Biochemist: The target is an N-acetyltransferase domain-containing protein from Pseudomonadota: MAICIEMVANPGQDERSAIVKPLRAHNRAKGGDPQAETVALLVRDEHTNDVIGGLHGEFFYRWLYIELLAIPEQARGQGIGSRLIRMAEDLAREKGCVGIWLDTFDFQAPEFYKELGYSQFGQLDDFPPGHKRFYFQKRLR

The starting design is a minibinder of 79 residues: NEIGSPLTITVKWKSLGRQITITLVLRKFEDGRVLAKVRVRKEGDPPDAYSEAELVFEGLSDDEVSRRSLAAALELARQ

A model of the two together, with the target as the first chain:
């Protein structure tokens, strides 16, 4: 029984999938069906129909991870960001989620999430160097 | 009279193995009304197979209008 360890720089989808497959099987056996799904809330410019901002999230094991939230500068100050977050919370409730988590940098808007009822549960210092990366959560149950 | 531009929000997610697309168009008027047009389309259905509703709200905050519009859309998706 011989084992070879190979380093692949810039792996493709096939290499990634080969790793995910046994991991996914183990996780399903121990933790059950993760019910992995993605969701996007897209804000569009009325005249061009272009997506100008929005929210992207991932459902996984009865949690919603909010991966991206972007509101263009010209649309700020209208409460659109909080509307998107609250809509995502309602979607998570519809899915029966336990809670929501996200991460944000100190140079983004961490106080925005605190005002929406999120609590910091962790941080990484020097990510990037000289800055902090914060981790926030809000339980729905 | 309508004030400002309509706000359009498109929600995309998978449910029961199918992608569901919800489109909310919110229009505000000077008299304090908000007209919400809600459309739901499911992946794999014919192009003209969508559910649609129009709702009128008065005296509610923007957050409450958005939440009620989304709730109506989710109810349409269950049908």
């Amino acid at each position: 029984m011989a084992i070879c360890i190979e380093m692949v720089a810039n792996p493709g989808q096939d290499e990634r999938s080969a790793i995910v497959k046994p991991l996914r099987a183990h996780n399903r056996a121990k933790g059950g069906d993760p019910q992995a799904e993605t969701v996007a809330l897209l804000v569009r410019d009325e005249h061009t129909n272009d997506v100008i901002g929005g929210l992207h999230g991932e459902f996984f094991y009865r949690w919603l991870y909010i991966e991206l939230l972007a509101i263009p500068e010209q649309a700020r100050g209208q409460g659109i960001g909080s509307r998107l977050i609250r809509m995502a919370e309602d979607l998570a409730r519809e899915k029966g989620c336990v809670g929501i988590w996200l991460d944000t940098f100190d140079f983004q808007a961490p106080e925005f999430y605190k005002e929406l009822g999120y609590s910091q549960f962790g941080q990484l210092d020097d990510f990037p160097p000289g800055h902090k990366r914060f981790y926030f959560q809000k339980r729905l149950r | 009279n309508e004030i400002g531009s309509p706000l359009t929000i498109t929600v995309k997610w998978k449910s029961l193995g199918r992608q569901i697309t919800i489109t909310l168009v919110l229009r505000k008027f000077e008299d304090g009304r908000v007209l919400a047009k809600v459309r739901v389309r499911k992946e794999g259905d014919p192009p003209d197979a969508y559910s649609e509703a129009e709702l009128v709200f008065e005296g509610l905050s923007d957050d409450e209008v958005s939440r009620r519009s989304l709730a109506a859309a989710l109810e349409l998706a269950r049908q």

Where do they meet?

Structural biologist: The binder's first strand pairs with a target strand through backbone hydrogen bonds to A40 and L42. Its first helix lies against a target helix, covering hydrophobic M87 and L91 and forming salt bridges with R83, R86, D90 and E94. Every structure and outcome here is a computed prediction, untested by experiment.

Biochemist: Each candidate alters the current lead, initially the starting design. What does D63F do?

Structural biologist: Predicted binding is much weaker. On the binder's helix, D63 forms a salt bridge with target R86, which phenylalanine cannot do. The new complex is too uncertain to say where the ring goes.

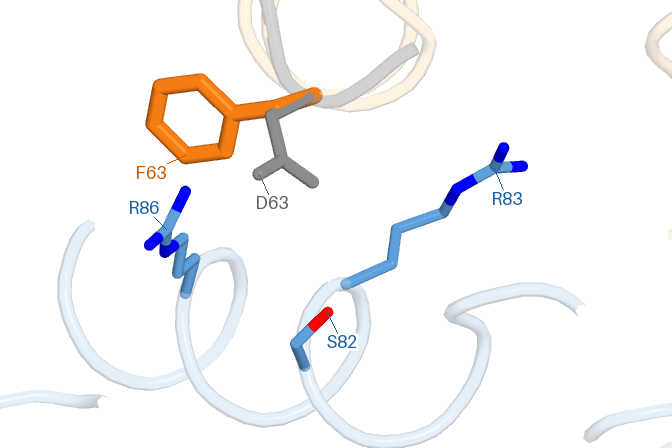
D63F, with the old side chain in gray, the new one in orange and target S82, R83 and R86 in blue. Throughout, dashed lines are the polar contacts of just the one model drawn; the text goes by what most predictions agree on, which may be fewer bonds.

Biochemist: What about T8D, on the first strand?

Structural biologist: Predicted binding is about the same. Threonine only grazes the target strand, while aspartate rests against target R44 and makes a backbone hydrogen bond to it. Binder L7 also reaches target I80, but these added contacts bring no clear benefit, so T8 stays.

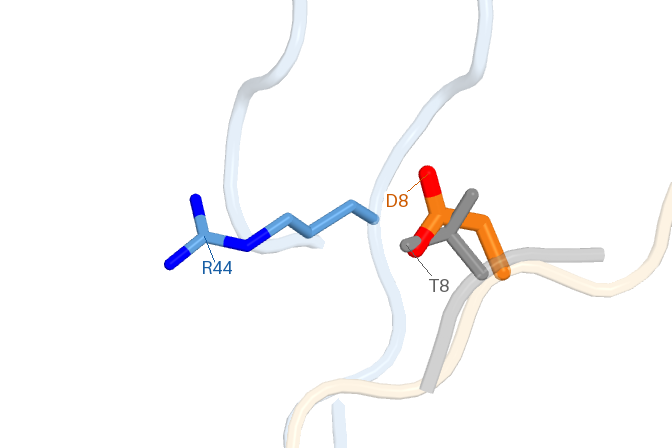
T8D beside target R44.

Biochemist: And D62L, on the helix?

Structural biologist: It is expected to make little difference and is not kept. Leucine gives up the salt bridge to target R83 but still lies against it, as binder S66 now does too. That charge pair appears dispensable.

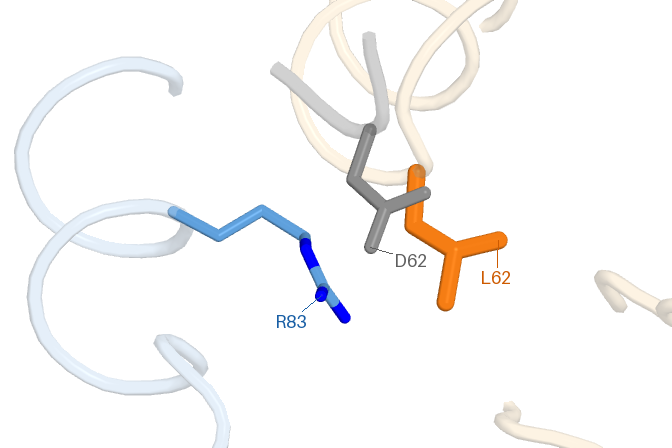
D62L beside target R83.

Biochemist: How does D63Y fare?

Structural biologist: It is predicted to destabilize the complex greatly, and no reliable arrangement emerges. Like phenylalanine, tyrosine removes the charge that pairs with target R86. Both also add bulk, so either effect could be responsible.

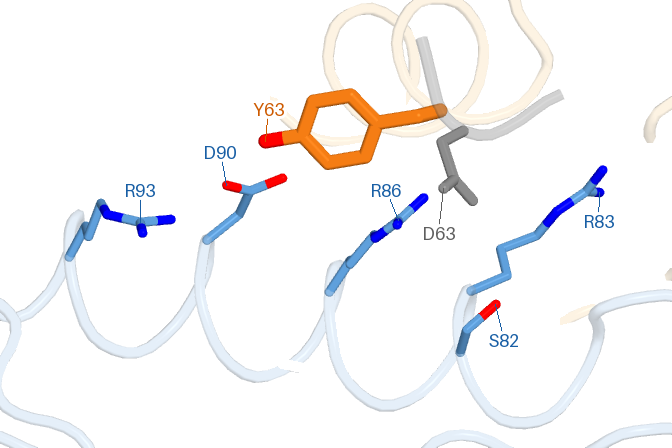
D63Y with target S82, R83, R86, D90 and R93.

Biochemist: Farther along the helix, what does L74I do?

Structural biologist: It is expected to hurt. Binder L74 fits against target L91 and E94. Isoleucine branches closer to the backbone and may suit that space or the helix less well, though its contacts cannot be placed with confidence.

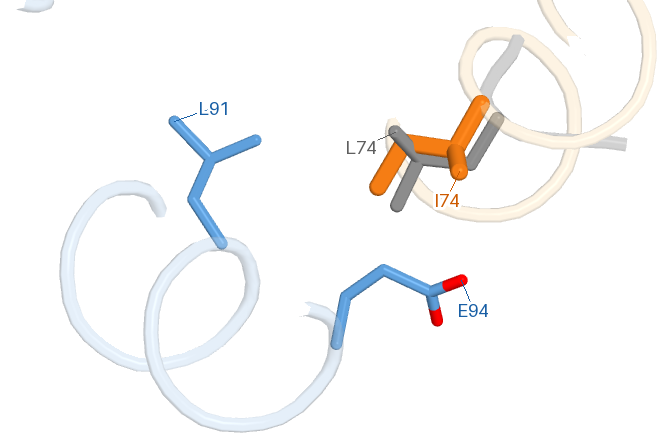
L74I with target L91 and E94.

Biochemist: What happens with D62W?

Structural biologist: Predicted binding is far weaker, with the binder's placement left uncertain. Leucine is tolerated here without a salt bridge to target R83, so tryptophan's size or shape is a likelier cause than the missing charge.

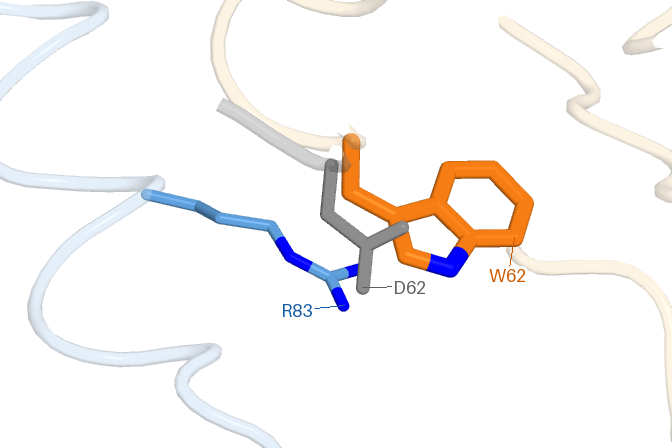
D62W beside target R83.

Biochemist: And L70M?

Structural biologist: This change is predicted to weaken binding. From the binder's helix, L70 covers target M87 and L91. The more flexible methionine may fill that patch less snugly, but there is no dependable structure to check against.

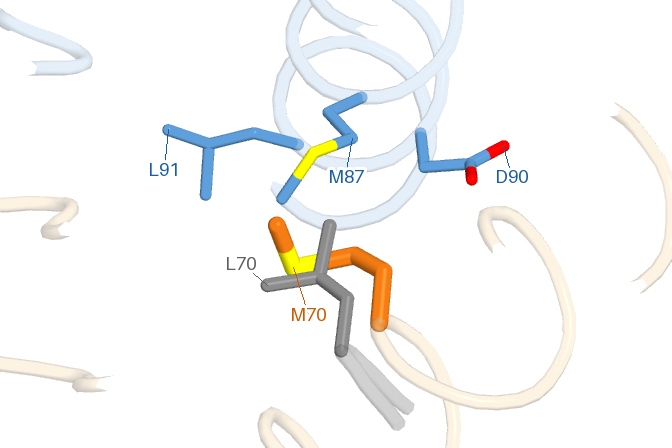
L70M with target M87, D90 and L91.

Biochemist: Back on the first strand, what about W13K?

Structural biologist: Predicted binding is weaker. Binder W13 lies against target V39 and L91, a nonpolar surface that probably makes a poor home for a charge. Where the lysine would settle is unclear.

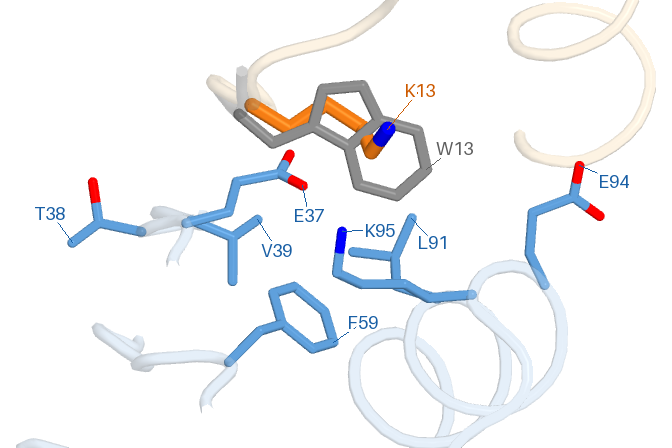
W13K with target E37, T38, V39, F59, L91, E94 and K95.

Biochemist: What does L7R do?

Structural biologist: It is expected to hurt badly. Near the beginning of the binder's first strand, L7 leans on target R83. Putting another arginine there could cause repulsion, although the altered interface is too poorly defined to show it.

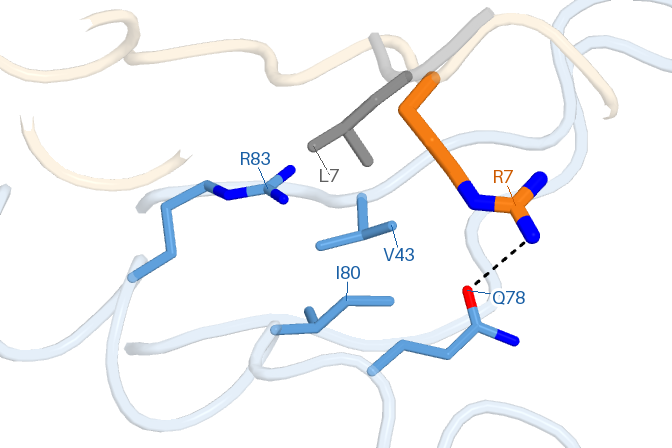
L7R with target V43, Q78, I80 and R83.

Biochemist: How about L26F, on the second strand?

Structural biologist: Predicted binding is much stronger, and this candidate becomes the current lead. Both side chains only brush target R83, so direct contacts do not explain the gain. Phenylalanine might improve the binder's internal packing and so support its binding surface.

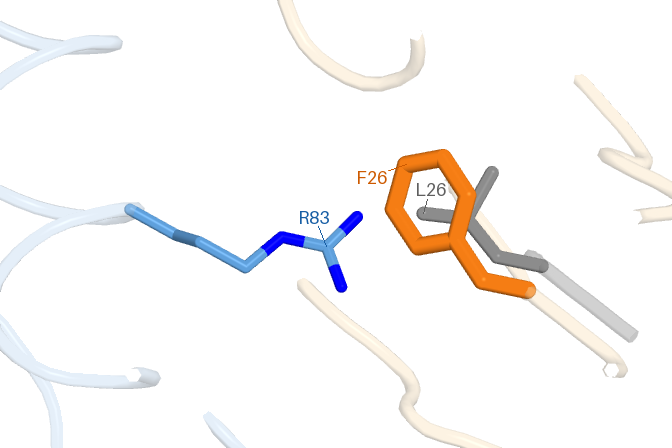
L26F with target R83.

Biochemist: With F26 in the binder, what does K12L do?

Structural biologist: It is predicted to strengthen binding and joins the current lead. This first-strand position keeps its backbone hydrogen bond to target A40, while leucine adds packing against target A40 and L42. Covering those nonpolar side chains plausibly accounts for the gain. Binder D63 also picks up a hydrogen bond to target S82.

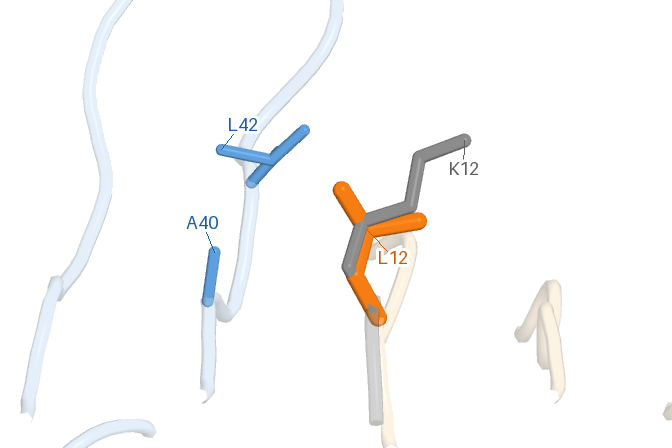
K12L with target A40 and L42.

Biochemist: And K14N, along the same strand?

Structural biologist: Predicted binding hardly moves, so K14 stays. Lysine lies against target E37 and has a backbone hydrogen bond with target K95, whereas asparagine merely skims E37. Those contacts seem to contribute little.

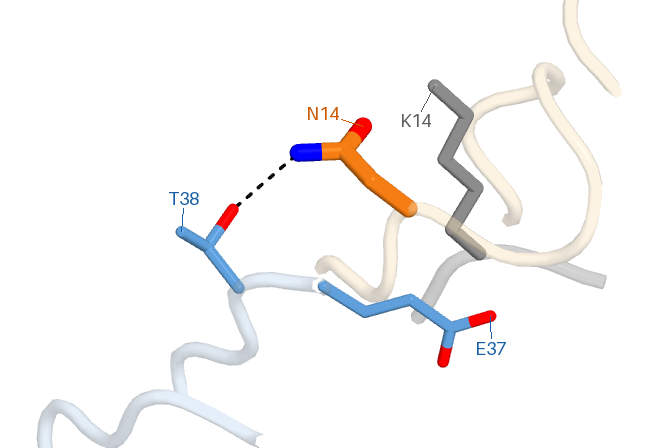
K14N with target E37 and T38.

Biochemist: What comes of S66D, on the helix?

Structural biologist: It is expected to be neutral and is not carried forward. A hydrogen bond to target R83 becomes a salt bridge, and contact with target M87 remains. However, binder L7 loses touch with target I80 and R83, and binder D63 loses its bond to target S82, perhaps offsetting the new charge pair.

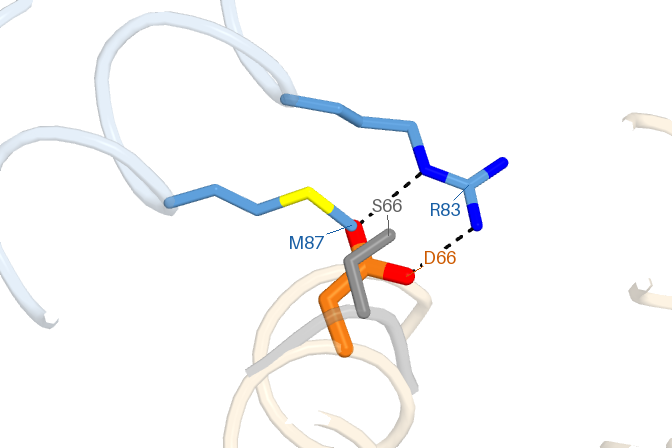
S66D with target R83 and M87.

Biochemist: What about its neighbor, with R67A?

Structural biologist: Predicted binding is essentially unchanged, and the current lead stands. Arginine contacts target R86 and forms a salt bridge with target D90, which alanine scarcely reaches. The contacts of binder L7 with target R83 and binder D63 with target S82 also go. But the arginine sits near positively charged target R93, so attraction and repulsion may roughly cancel.

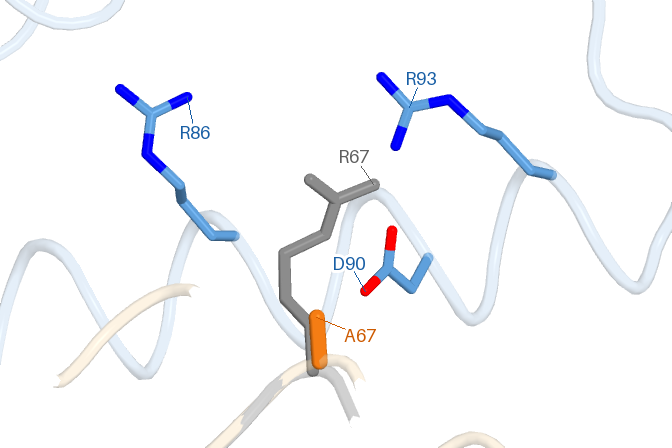
R67A with target R86, D90 and R93.

Biochemist: How does L12F compare?

Structural biologist: The complex is predicted to be about as stable, so L12 remains. Phenylalanine keeps the backbone bond to target A40 and covers the same A40 and L42 side chains. Leucine apparently supplies enough hydrophobic surface already.

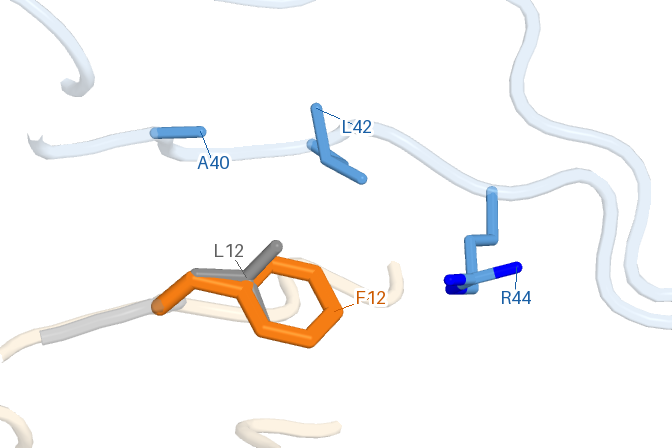
L12F with target A40, L42 and R44.

Biochemist: And F26N?

Structural biologist: It is predicted to weaken binding sharply. Asparagine has no consistent target contact, but phenylalanine has very little to lose. Elsewhere, binder K14 and S15 gain hydrogen bonds to target T38 and E37, respectively, while binder D63 loses its bond to target S82. These shifts do not explain so large a drop, which would fit a need for hydrophobic bulk within the binder.

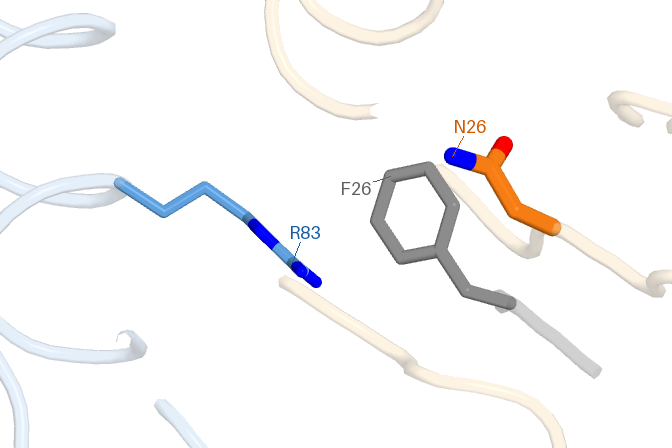
F26N with target R83.

Biochemist: What does T10M do, in the middle of the first strand?

Structural biologist: It is predicted to destabilize the complex. Methionine preserves the backbone pairing with target L42 and still touches target R44, but threonine's hydrogen bond to R44 disappears, as does the one from binder D63 to target S82. This suggests that the small hydroxyl-bearing side chain matters.

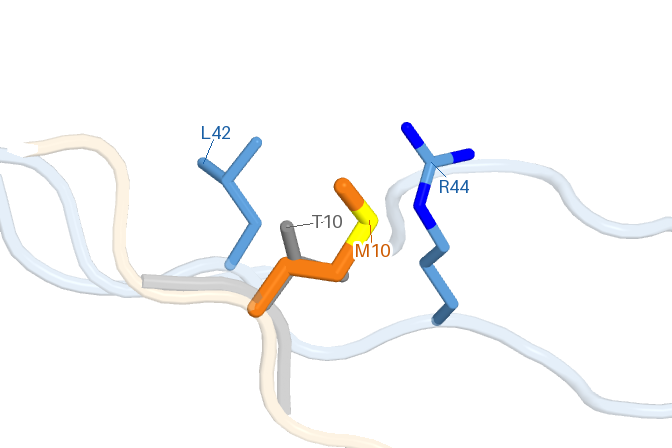
T10M with target L42 and R44.

Biochemist: How does T8I fare?

Structural biologist: It is expected to help, and the current lead takes it on. In this background threonine already touches target R44 and bonds to its backbone. Isoleucine keeps both contacts and reaches target E46, while binder I9 gains contact with target L41. Its larger nonpolar surface and preference for strands may offer what aspartate does not.

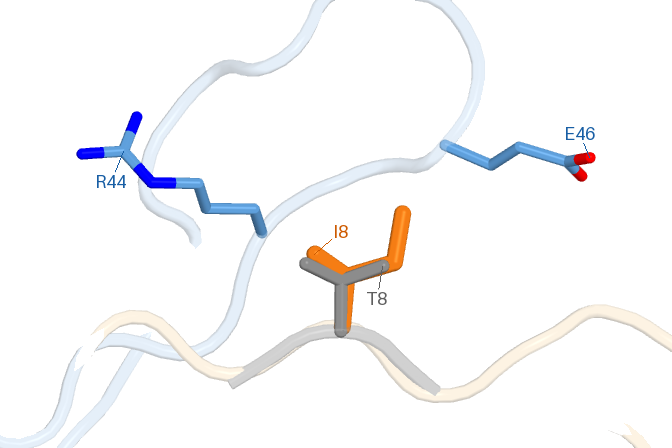
T8I with target R44 and E46.

Biochemist: And W13M?

Structural biologist: Predicted binding is stronger, making this the current lead. Before the change, tryptophan touches target F59, L91, E94 and K95. Methionine retains only L91, and binder I9 loses contact with target L84, so the contacts offer no obvious explanation. A slimmer, flexible side chain may fit more easily, provided it is nonpolar, unlike lysine.

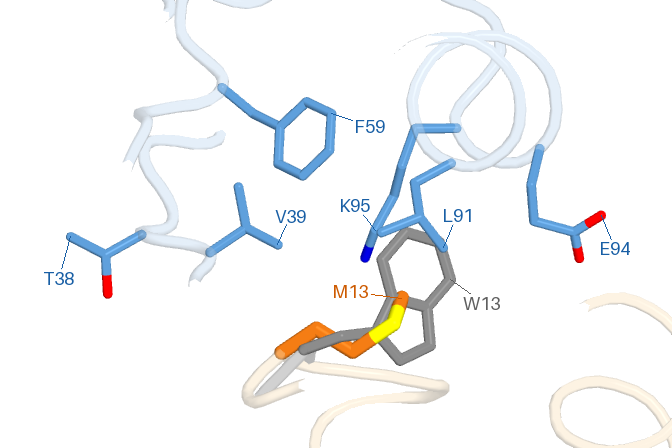
W13M with target T38, V39, F59, L91, E94 and K95.

Biochemist: Which design comes out best overall?

Structural biologist: The one carrying T8I+K12L+W13M+L26F. Its interface is confidently modelled, and its predicted binding is much stronger than the starting design's.

Its sequence is: NEIGSPLIITVLMKSLGRQITITLVFRKFEDGRVLAKVRVRKEGDPPDAYSEAELVFEGLSDDEVSRRSLAAALELARQ

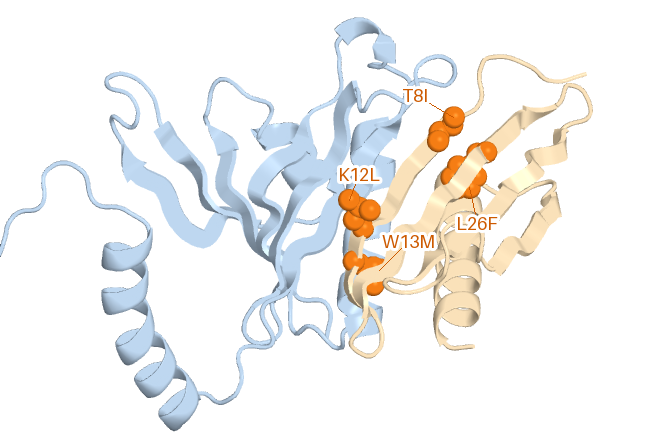
The final complex, with the target in pale blue, the binder in pale orange and the side chains that differ from the start as orange spheres.

Biochemist: So what does this target want from a binder?

Structural biologist: The predictions favor a strand that pairs with the backbone of target A40, L42 and R44, alongside a helix that covers target M87 and L91. On the binder's strand, they favor isoleucine at 8, hydrogen-bonding threonine at 10, leucine or phenylalanine at 12 and methionine at 13, with L7, I9 and V11 supplying further packing. On its helix, they favor leucines at 70 and 74 and an aspartate at 63, facing target R86. Phenylalanine is strongly preferred at binder position 26, possibly as support for the fold.

They disfavor positive charge at binder positions 7 and 13, aromatic rings at 63, tryptophan at 62, methionine at 10 and asparagine at 26, and even the conservative changes at 70 and 74 are expected to hurt. Salt bridges from binder positions 62, 66 and 67 appear individually optional. Overall, the predictions favor well-fitted nonpolar side chains and a few specific polar ones over simply adding contacts.